# Substitutions in a minibinder against the putative acetyltransferase YdaF

The target is YdaF, a putative ribosomal N-acetyltransferase from Clostridia: MSGEKSVVLTLVSGTDDEYIIKDLLGITLGRIFIIELNNKNKYCMLRIKFYKHKDNNYDYLFDTIQIMLMTLFKKMNLKKVNIVVDEEINIEPFMDLGLELEGFLQNNIIADGKQKSELIFGIDVISYEQVFFVKKLTLKGINIQLKILTPEYCEDMLEYCIRNKEHLRLFEPNRDESYYTLEYQRKNLIEDYKQFLNGRNVSFGIFKNDNLIGKVKISNIVMGVFRSGFIGYSIDKEHQGKGYMKEAVNIAINYAFNEMELHRIEASVLVDNIRSQRVLKACGFKELGINEKYLFINGKWQDHVTYYKLK

The starting design is a 70-residue minibinder: GFREMAKHKIRQLARLVKLLIRLSRQGNYKGAKITLKALKYSFRKNKDFIFSYISPREFIYLLIKWVLED

Structure prediction before any mutation:
Amino acid sequence: MSGEKSVVLTLVSGTDDEYIIKDLLGITLGRIFIIELNNKNKYCMLRIKFYKHKDNNYDYLFDTIQIMLMTLFKKMNLKKVNIVVDEEINIEPFMDLGLELEGFLQNNIIADGKQKSELIFGIDVISYEQVFFVKKLTLKGINIQLKILTPEYCEDMLEYCIRNKEHLRLFEPNRDESYYTLEYQRKNLIEDYKQFLNGRNVSFGIFKNDNLIGKVKISNIVMGVFRSGFIGYSIDKEHQGKGYMKEAVNIAINYAFNEMELHRIEASVLVDNIRSQRVLKACGFKELGINEKYLFINGKWQDHVTYYKLK
Amino acid sequence: GFREMAKHKIRQLARLVKLLIRLSRQGNYKGAKITLKALKYSFRKNKDFIFSYISPREFIYLLIKWVLED
């Protein structure tokens, strides 16, 4: 749990309810107390005492909270957590991690001869999952499932890109060799997920029996008076011709129209890519026309056909 | 969908407004100031997402509706 974090949390010997927060040099930053852990209610209340430091309070707090929430929600399967903290705490890490200020314990602490209050922050597991790449959206079809491509799929995506490099070369621009590295795929998935959270795209993996066999992405989403986006997709060579892409595209556009409330979706495909055009027609897209010399592929500017679908 | 997620963010803002009002009525002005800071931060962080899916008129309606809800 301590990998690239700024803190290490250590259980106090002889207890089951107290942790010490230390920086990477071993300096104590504070303590965590488990006030209540209730397995029947799937609930935890904890208090963080964070000793005042002039430097880097945001990162220490952010990492501390993140480690605790991951343990409580993912390892202990709790549904709700409350965190009690000093009234003078930096609230931004709490808010950025999805916690909500729920209340105020007035004058409940005596410190340095003065009465002080505490803040009560709260978060449920659903809100936690939305913030920490744990959104488990699965759109089930008859033969396949669509799942949001989170960074956890970076190895699957790398393998998909490598095994399909040859067959997709005919229809896509050349990729730099860095594209075929784990680092690039992880970075790309992180960026796509951030864009998804901001409503600017959605990137789905197509899964059959828990294996990634393709992808469908709706991108260039513009809301307001447009409410439009652009769809792109690909699938394993060996899974072509089985109706999986038609099924995946239909599921994706229904999500876009109904959940994202788009009005219009466009696609542009090579004039020679008859298979992809058949998918679009089967999904109810209408032909708009030819985009002459639209994209540079295999040494020349290639004509594309643009299709569209309205809600 | 995303519209319902945007509404959820508005509900969170409404709960902060309710807390702010309660603390102010209790005379806890220090707590009210902290709550106002949290409210401003939450709005600034979420406004672009909210207004991508909810008009300003609907935002005001929902906010008032949920502040007045028991």

On the target, the site includes a helix carrying E92, M95 and D96, strand residues E100 to F104, and Q106 in a loop. Another part is formed by F196, N198, M223, Y255 and E259 to E261. The binder meets this mix of acidic and hydrophobic surface mainly with its first and second helices.

All the structures and outcomes here come from model predictions, not from experiments. Each round makes one substitution in the template, meaning the best design so far.

## Round 1: N28->S

The N28->S variant of the binder gains predicted affinity. Position 28 lies in the loop between the first two helices, where asparagine rests against target Q106. Serine makes a hydrogen bond to it instead, so the shorter side chain may place its polar group better.

Elsewhere, binder L19 picks up target E102 and binder I34 loses target F104, so the new bond may not be the whole explanation. This variant becomes the template.

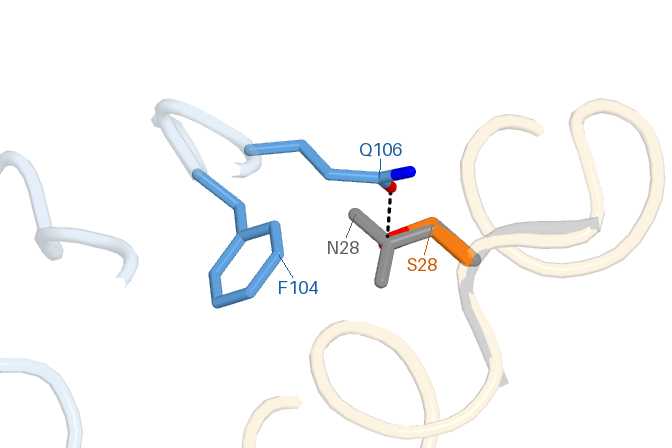
N28->S near target F104 and Q106, with the old side chain in gray, the new one in orange and target residues in blue. Each close-up shows one of several predicted models, with close polar atoms joined by dashes; some don't hold up in repeat predictions, and the text doesn't count them.

## Round 2: R15->N

When R15->N is introduced in helix 1, the modelled complex is about as tight as before. Arginine lies against target E100 and forms a salt bridge with it, while asparagine keeps a hydrogen bond to the same residue. Binder D48 also gains a salt bridge to target R200, and binder F49 reaches target G199.

A neutral polar partner for E100 seems sufficient, although those other contacts could be compensating. The template keeps R15.

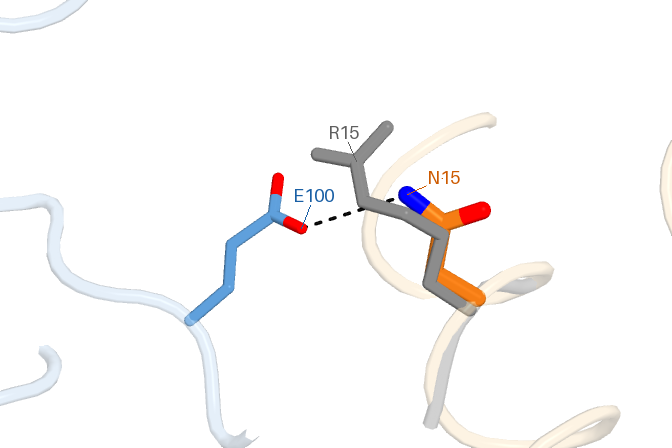
R15->N beside target E100.

## Round 3: F2->P

The F2->P variant is expected to bind about as well as the template. At the start of helix 1, phenylalanine sits against target F196, G199 and M260. Proline gives this up and only grazes target E259 and E261, while binder I34 regains target F104.

Losing an aromatic contact looks costly, and the contacts don't clearly explain why it isn't. Proline is generally tolerated at the beginning of a helix, which may help. F2 stays.

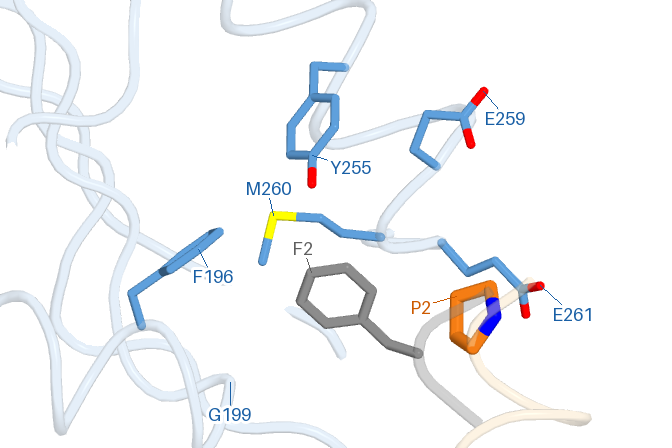
F2->P with target F196, G199, Y255, E259, M260 and E261.

## Round 4: R15->W

Between the template and the R15->W variant, the better predicted binder is the template. Tryptophan abandons target E100, lying against E102 and hydrogen bonding to the backbone of L101 instead. Binder L19 loses its own contact with E102, and the salt bridge from binder D48 to target R200 appears again.

Since asparagine is tolerated, losing the charge is unlikely to be the whole problem. More plausibly, the bulky ring leaves E100 without a partner and displaces L19. The substitution is dropped.

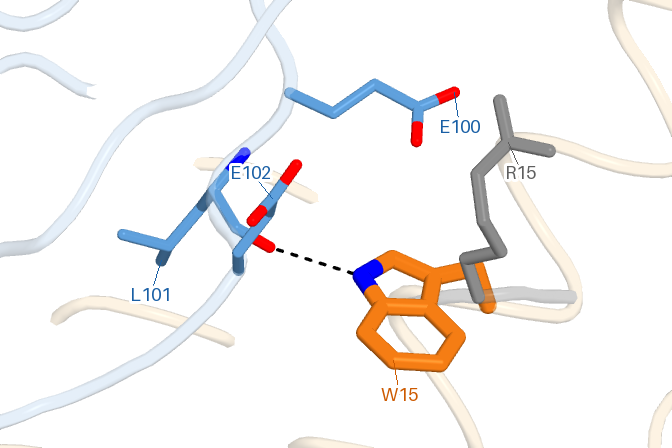
R15->W with target E100, L101 and E102.

## Round 5: T35->V

T35->V leaves the binder's predicted potency essentially unchanged. Both side chains contact target L101 from helix 2. They have nearly the same shape, so the threonine hydroxyl appears to matter little against this leucine. Binder I34 gains target F104 while binder K37 loses target I91. The template retains T35.

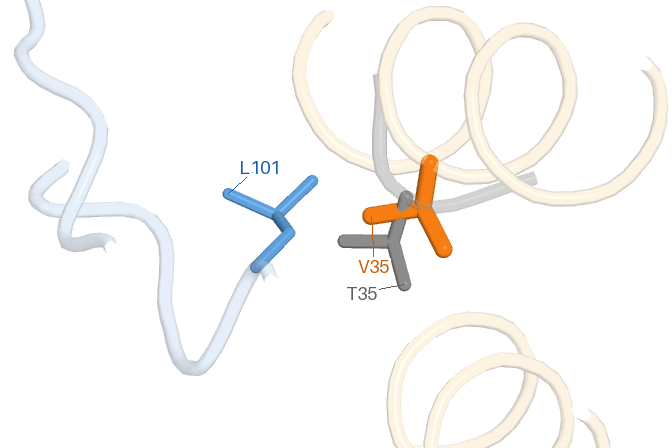
T35->V next to target L101.

## Round 6: V17->I

The V17->I variant keeps its predicted affinity. Neither residue at this helix 1 position has a lasting contact with the target, so the extra carbon adds nothing directly to the interface. Binder D48 again pairs with target R200, without evident benefit. V17 stays.

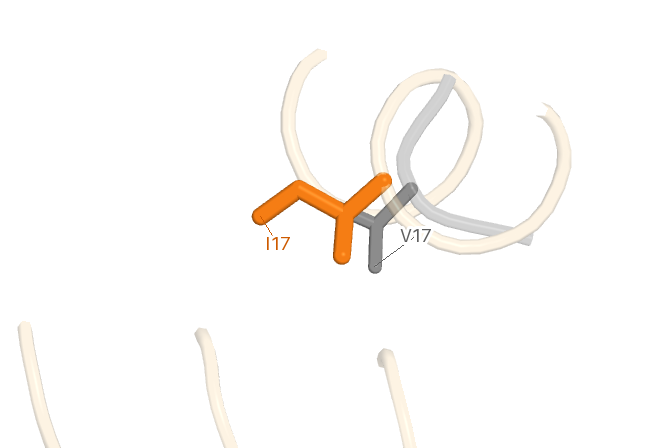
V17->I, with no target residue close enough to be drawn.

## Round 7: E58->R

With E58->R in helix 3, the complex is predicted to be tighter. Neither glutamate nor arginine makes a steady contact with the target, so the contacts don't explain this result.

Reversing the charge could suit the acidic site at long range, or it could affect the binder's own fold, but both ideas are conjecture. The template now carries S28 and R58.

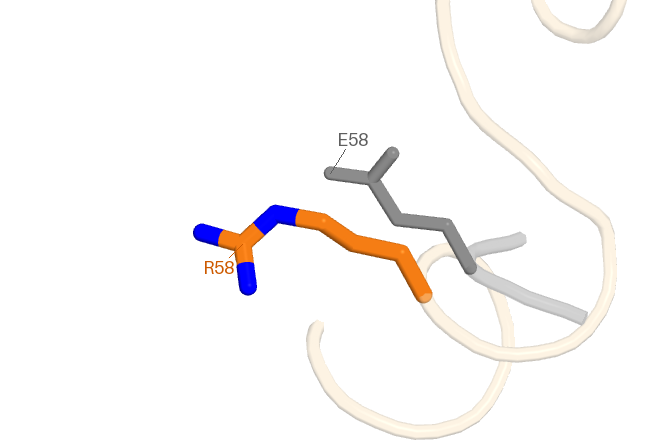
E58->R, with no target residue near enough to appear.

## Round 8: D48->E

The D48->E variant should bind about as tightly as the template, according to the prediction. Aspartate in helix 2 only brushes target R200, whereas the longer glutamate forms a salt bridge with it. Exposed ion pairs often gain little over being solvated separately, which may be the case here. D48 is retained.

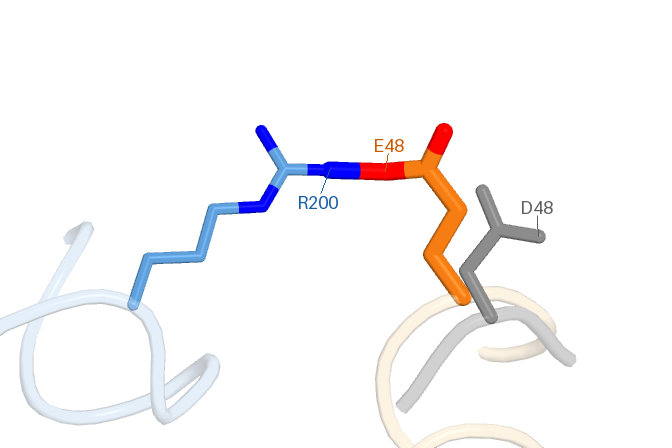
D48->E beside target R200.

## Round 9: G1->S

Comparing the template with the G1->S variant, neither is predicted to be the better binder. The N-terminal glycine hydrogen bonds to target E259 through its backbone, while serine makes only marginal contact there. Chain ends tend to be mobile, so that bond may be worth little. G1 stays.

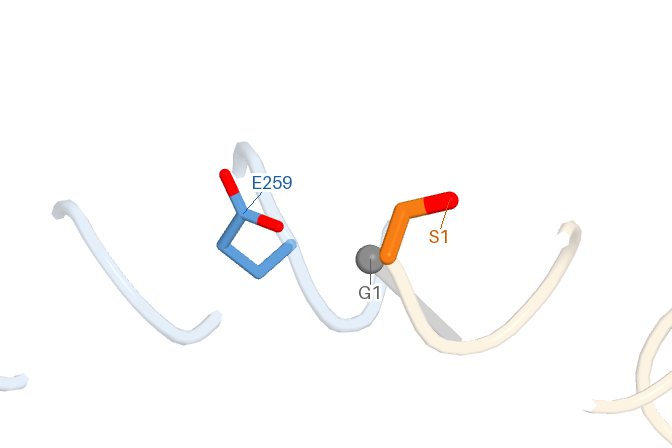
G1->S beside target E259.

## Round 10: M5->T

M5->T makes the binder neither more nor less potent in the model. Methionine in helix 1 just reaches target L197, and the shorter threonine has no stable target contact. There seems to have been little hydrophobic packing to lose. The template is unchanged.

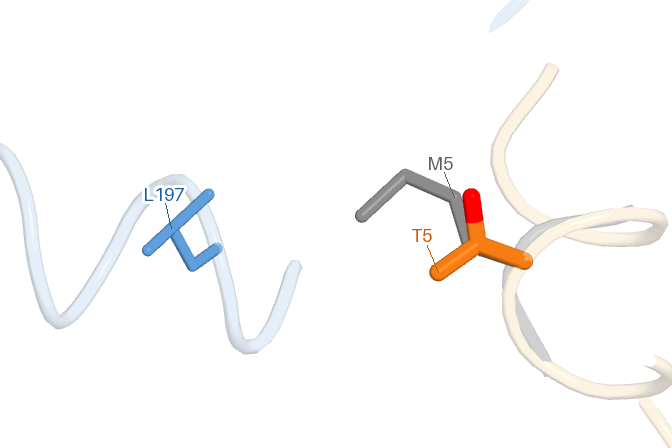
M5->T near target L197.

## Round 11: Y41->R

The Y41->R variant loses predicted affinity. From helix 2, tyrosine packs against target E92, M95 and D96 and hydrogen bonds to D96. Arginine still contacts E92 and M95, and it forms salt bridges with E92 and D96.

That looks like a good match for an acidic patch, but other helix 2 contacts disappear: binder I34 with target E87, T35 with L101, and K37 with I91. The rigid ring may seat the helix in a way that flexible arginine cannot. Y41 is kept.

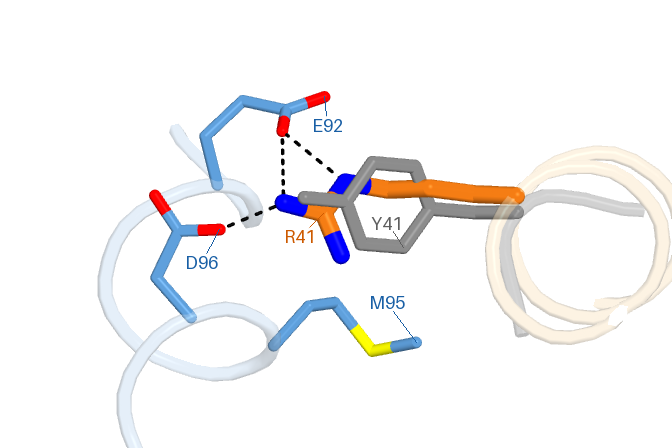
Y41->R with target E92, M95 and D96.

## Round 12: R44->F

After R44->F, the computed complex is about as tight as the template's. This helix 2 position is near target E92, but neither side chain engages the target consistently. That probably explains why trading a charge for an aromatic ring matters so little. R44 stays.

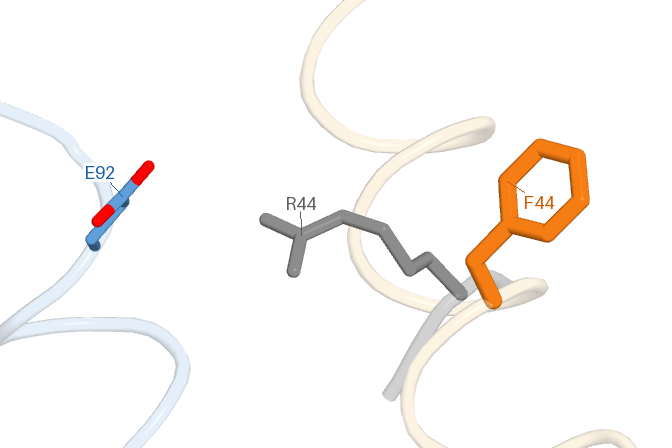
R44->F near target E92.

## Round 13: R15->Y

The R15->Y variant is expected to bind less tightly than the template. Tyrosine gives up the packing and salt bridge with target E100 and lies against E102, while binder T35 loses target L101.

This echoes tryptophan. Both aromatics leave E100, whereas arginine and asparagine keep a polar interaction with it, which suggests that this interaction, or avoiding a bulky ring, is what counts. The template keeps R15.

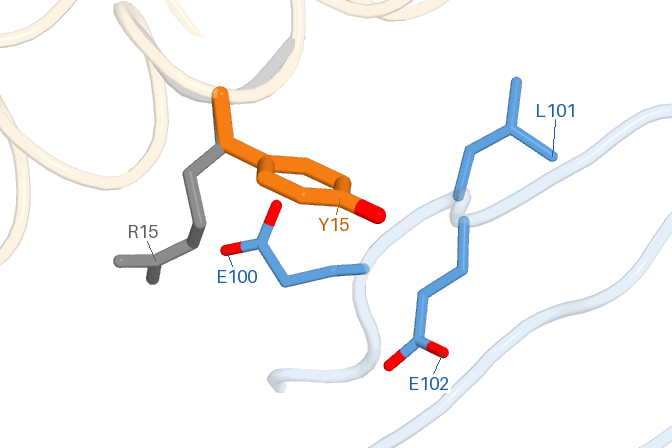
R15->Y with target E100, L101 and E102.

## Round 14: R44->K

Of the template and the R44->K variant, neither comes out ahead in predicted binding. Lysine preserves the charge and, like arginine, makes no persistent target contact. Together with the phenylalanine result, this points to a permissive position. R44 is retained.

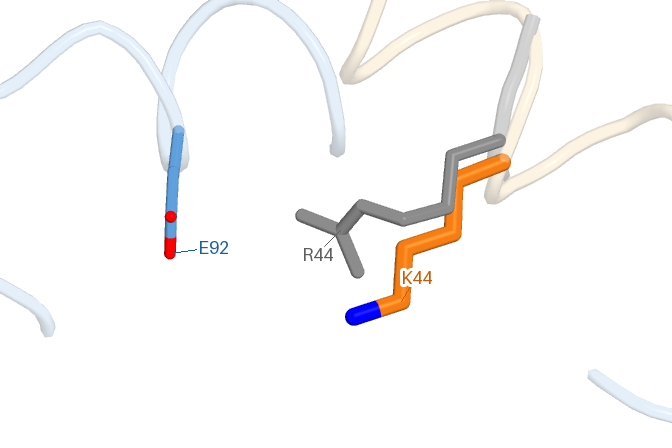
R44->K near target E92.

## The resulting design

The best design carries N28->S and E58->R. It is predicted to bind better than the starting design, and its interface is modelled with confidence.

Its sequence is: GFREMAKHKIRQLARLVKLLIRLSRQGSYKGAKITLKALKYSFRKNKDFIFSYISPRRFIYLLIKWVLED

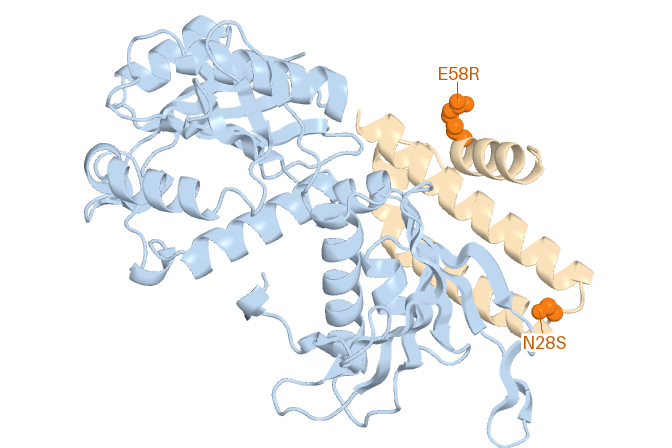
The whole final complex, with the target in pale blue, the binder in pale orange and the side chains that differ from the start as orange spheres.

## What this target wants from a binder

The predictions favor tyrosine at binder position 41, against target E92, M95 and D96, and a polar partner for target E100 at position 15, either arginine or asparagine. They also prefer serine to asparagine at 28, facing target Q106, and arginine to glutamate at 58, for reasons that remain unclear.

Around these, binder L19 and L23 cover the target strand from L101 to F104, and I34 contacts target E87 and L119. Binder K45 pairs with target D96, while F49 and Y53 meet target N198 and M223. None of these was substituted, so their importance is inferred from contacts alone. Binder positions 1, 2, 5, 17, 35, 44 and 48 tolerate the changes tried.

The substitutions to avoid are tryptophan or tyrosine at 15 and arginine at 41. Added salt bridges, as at 41 and 48, do not by themselves improve predicted binding, so check that a new side chain preserves the packing around it.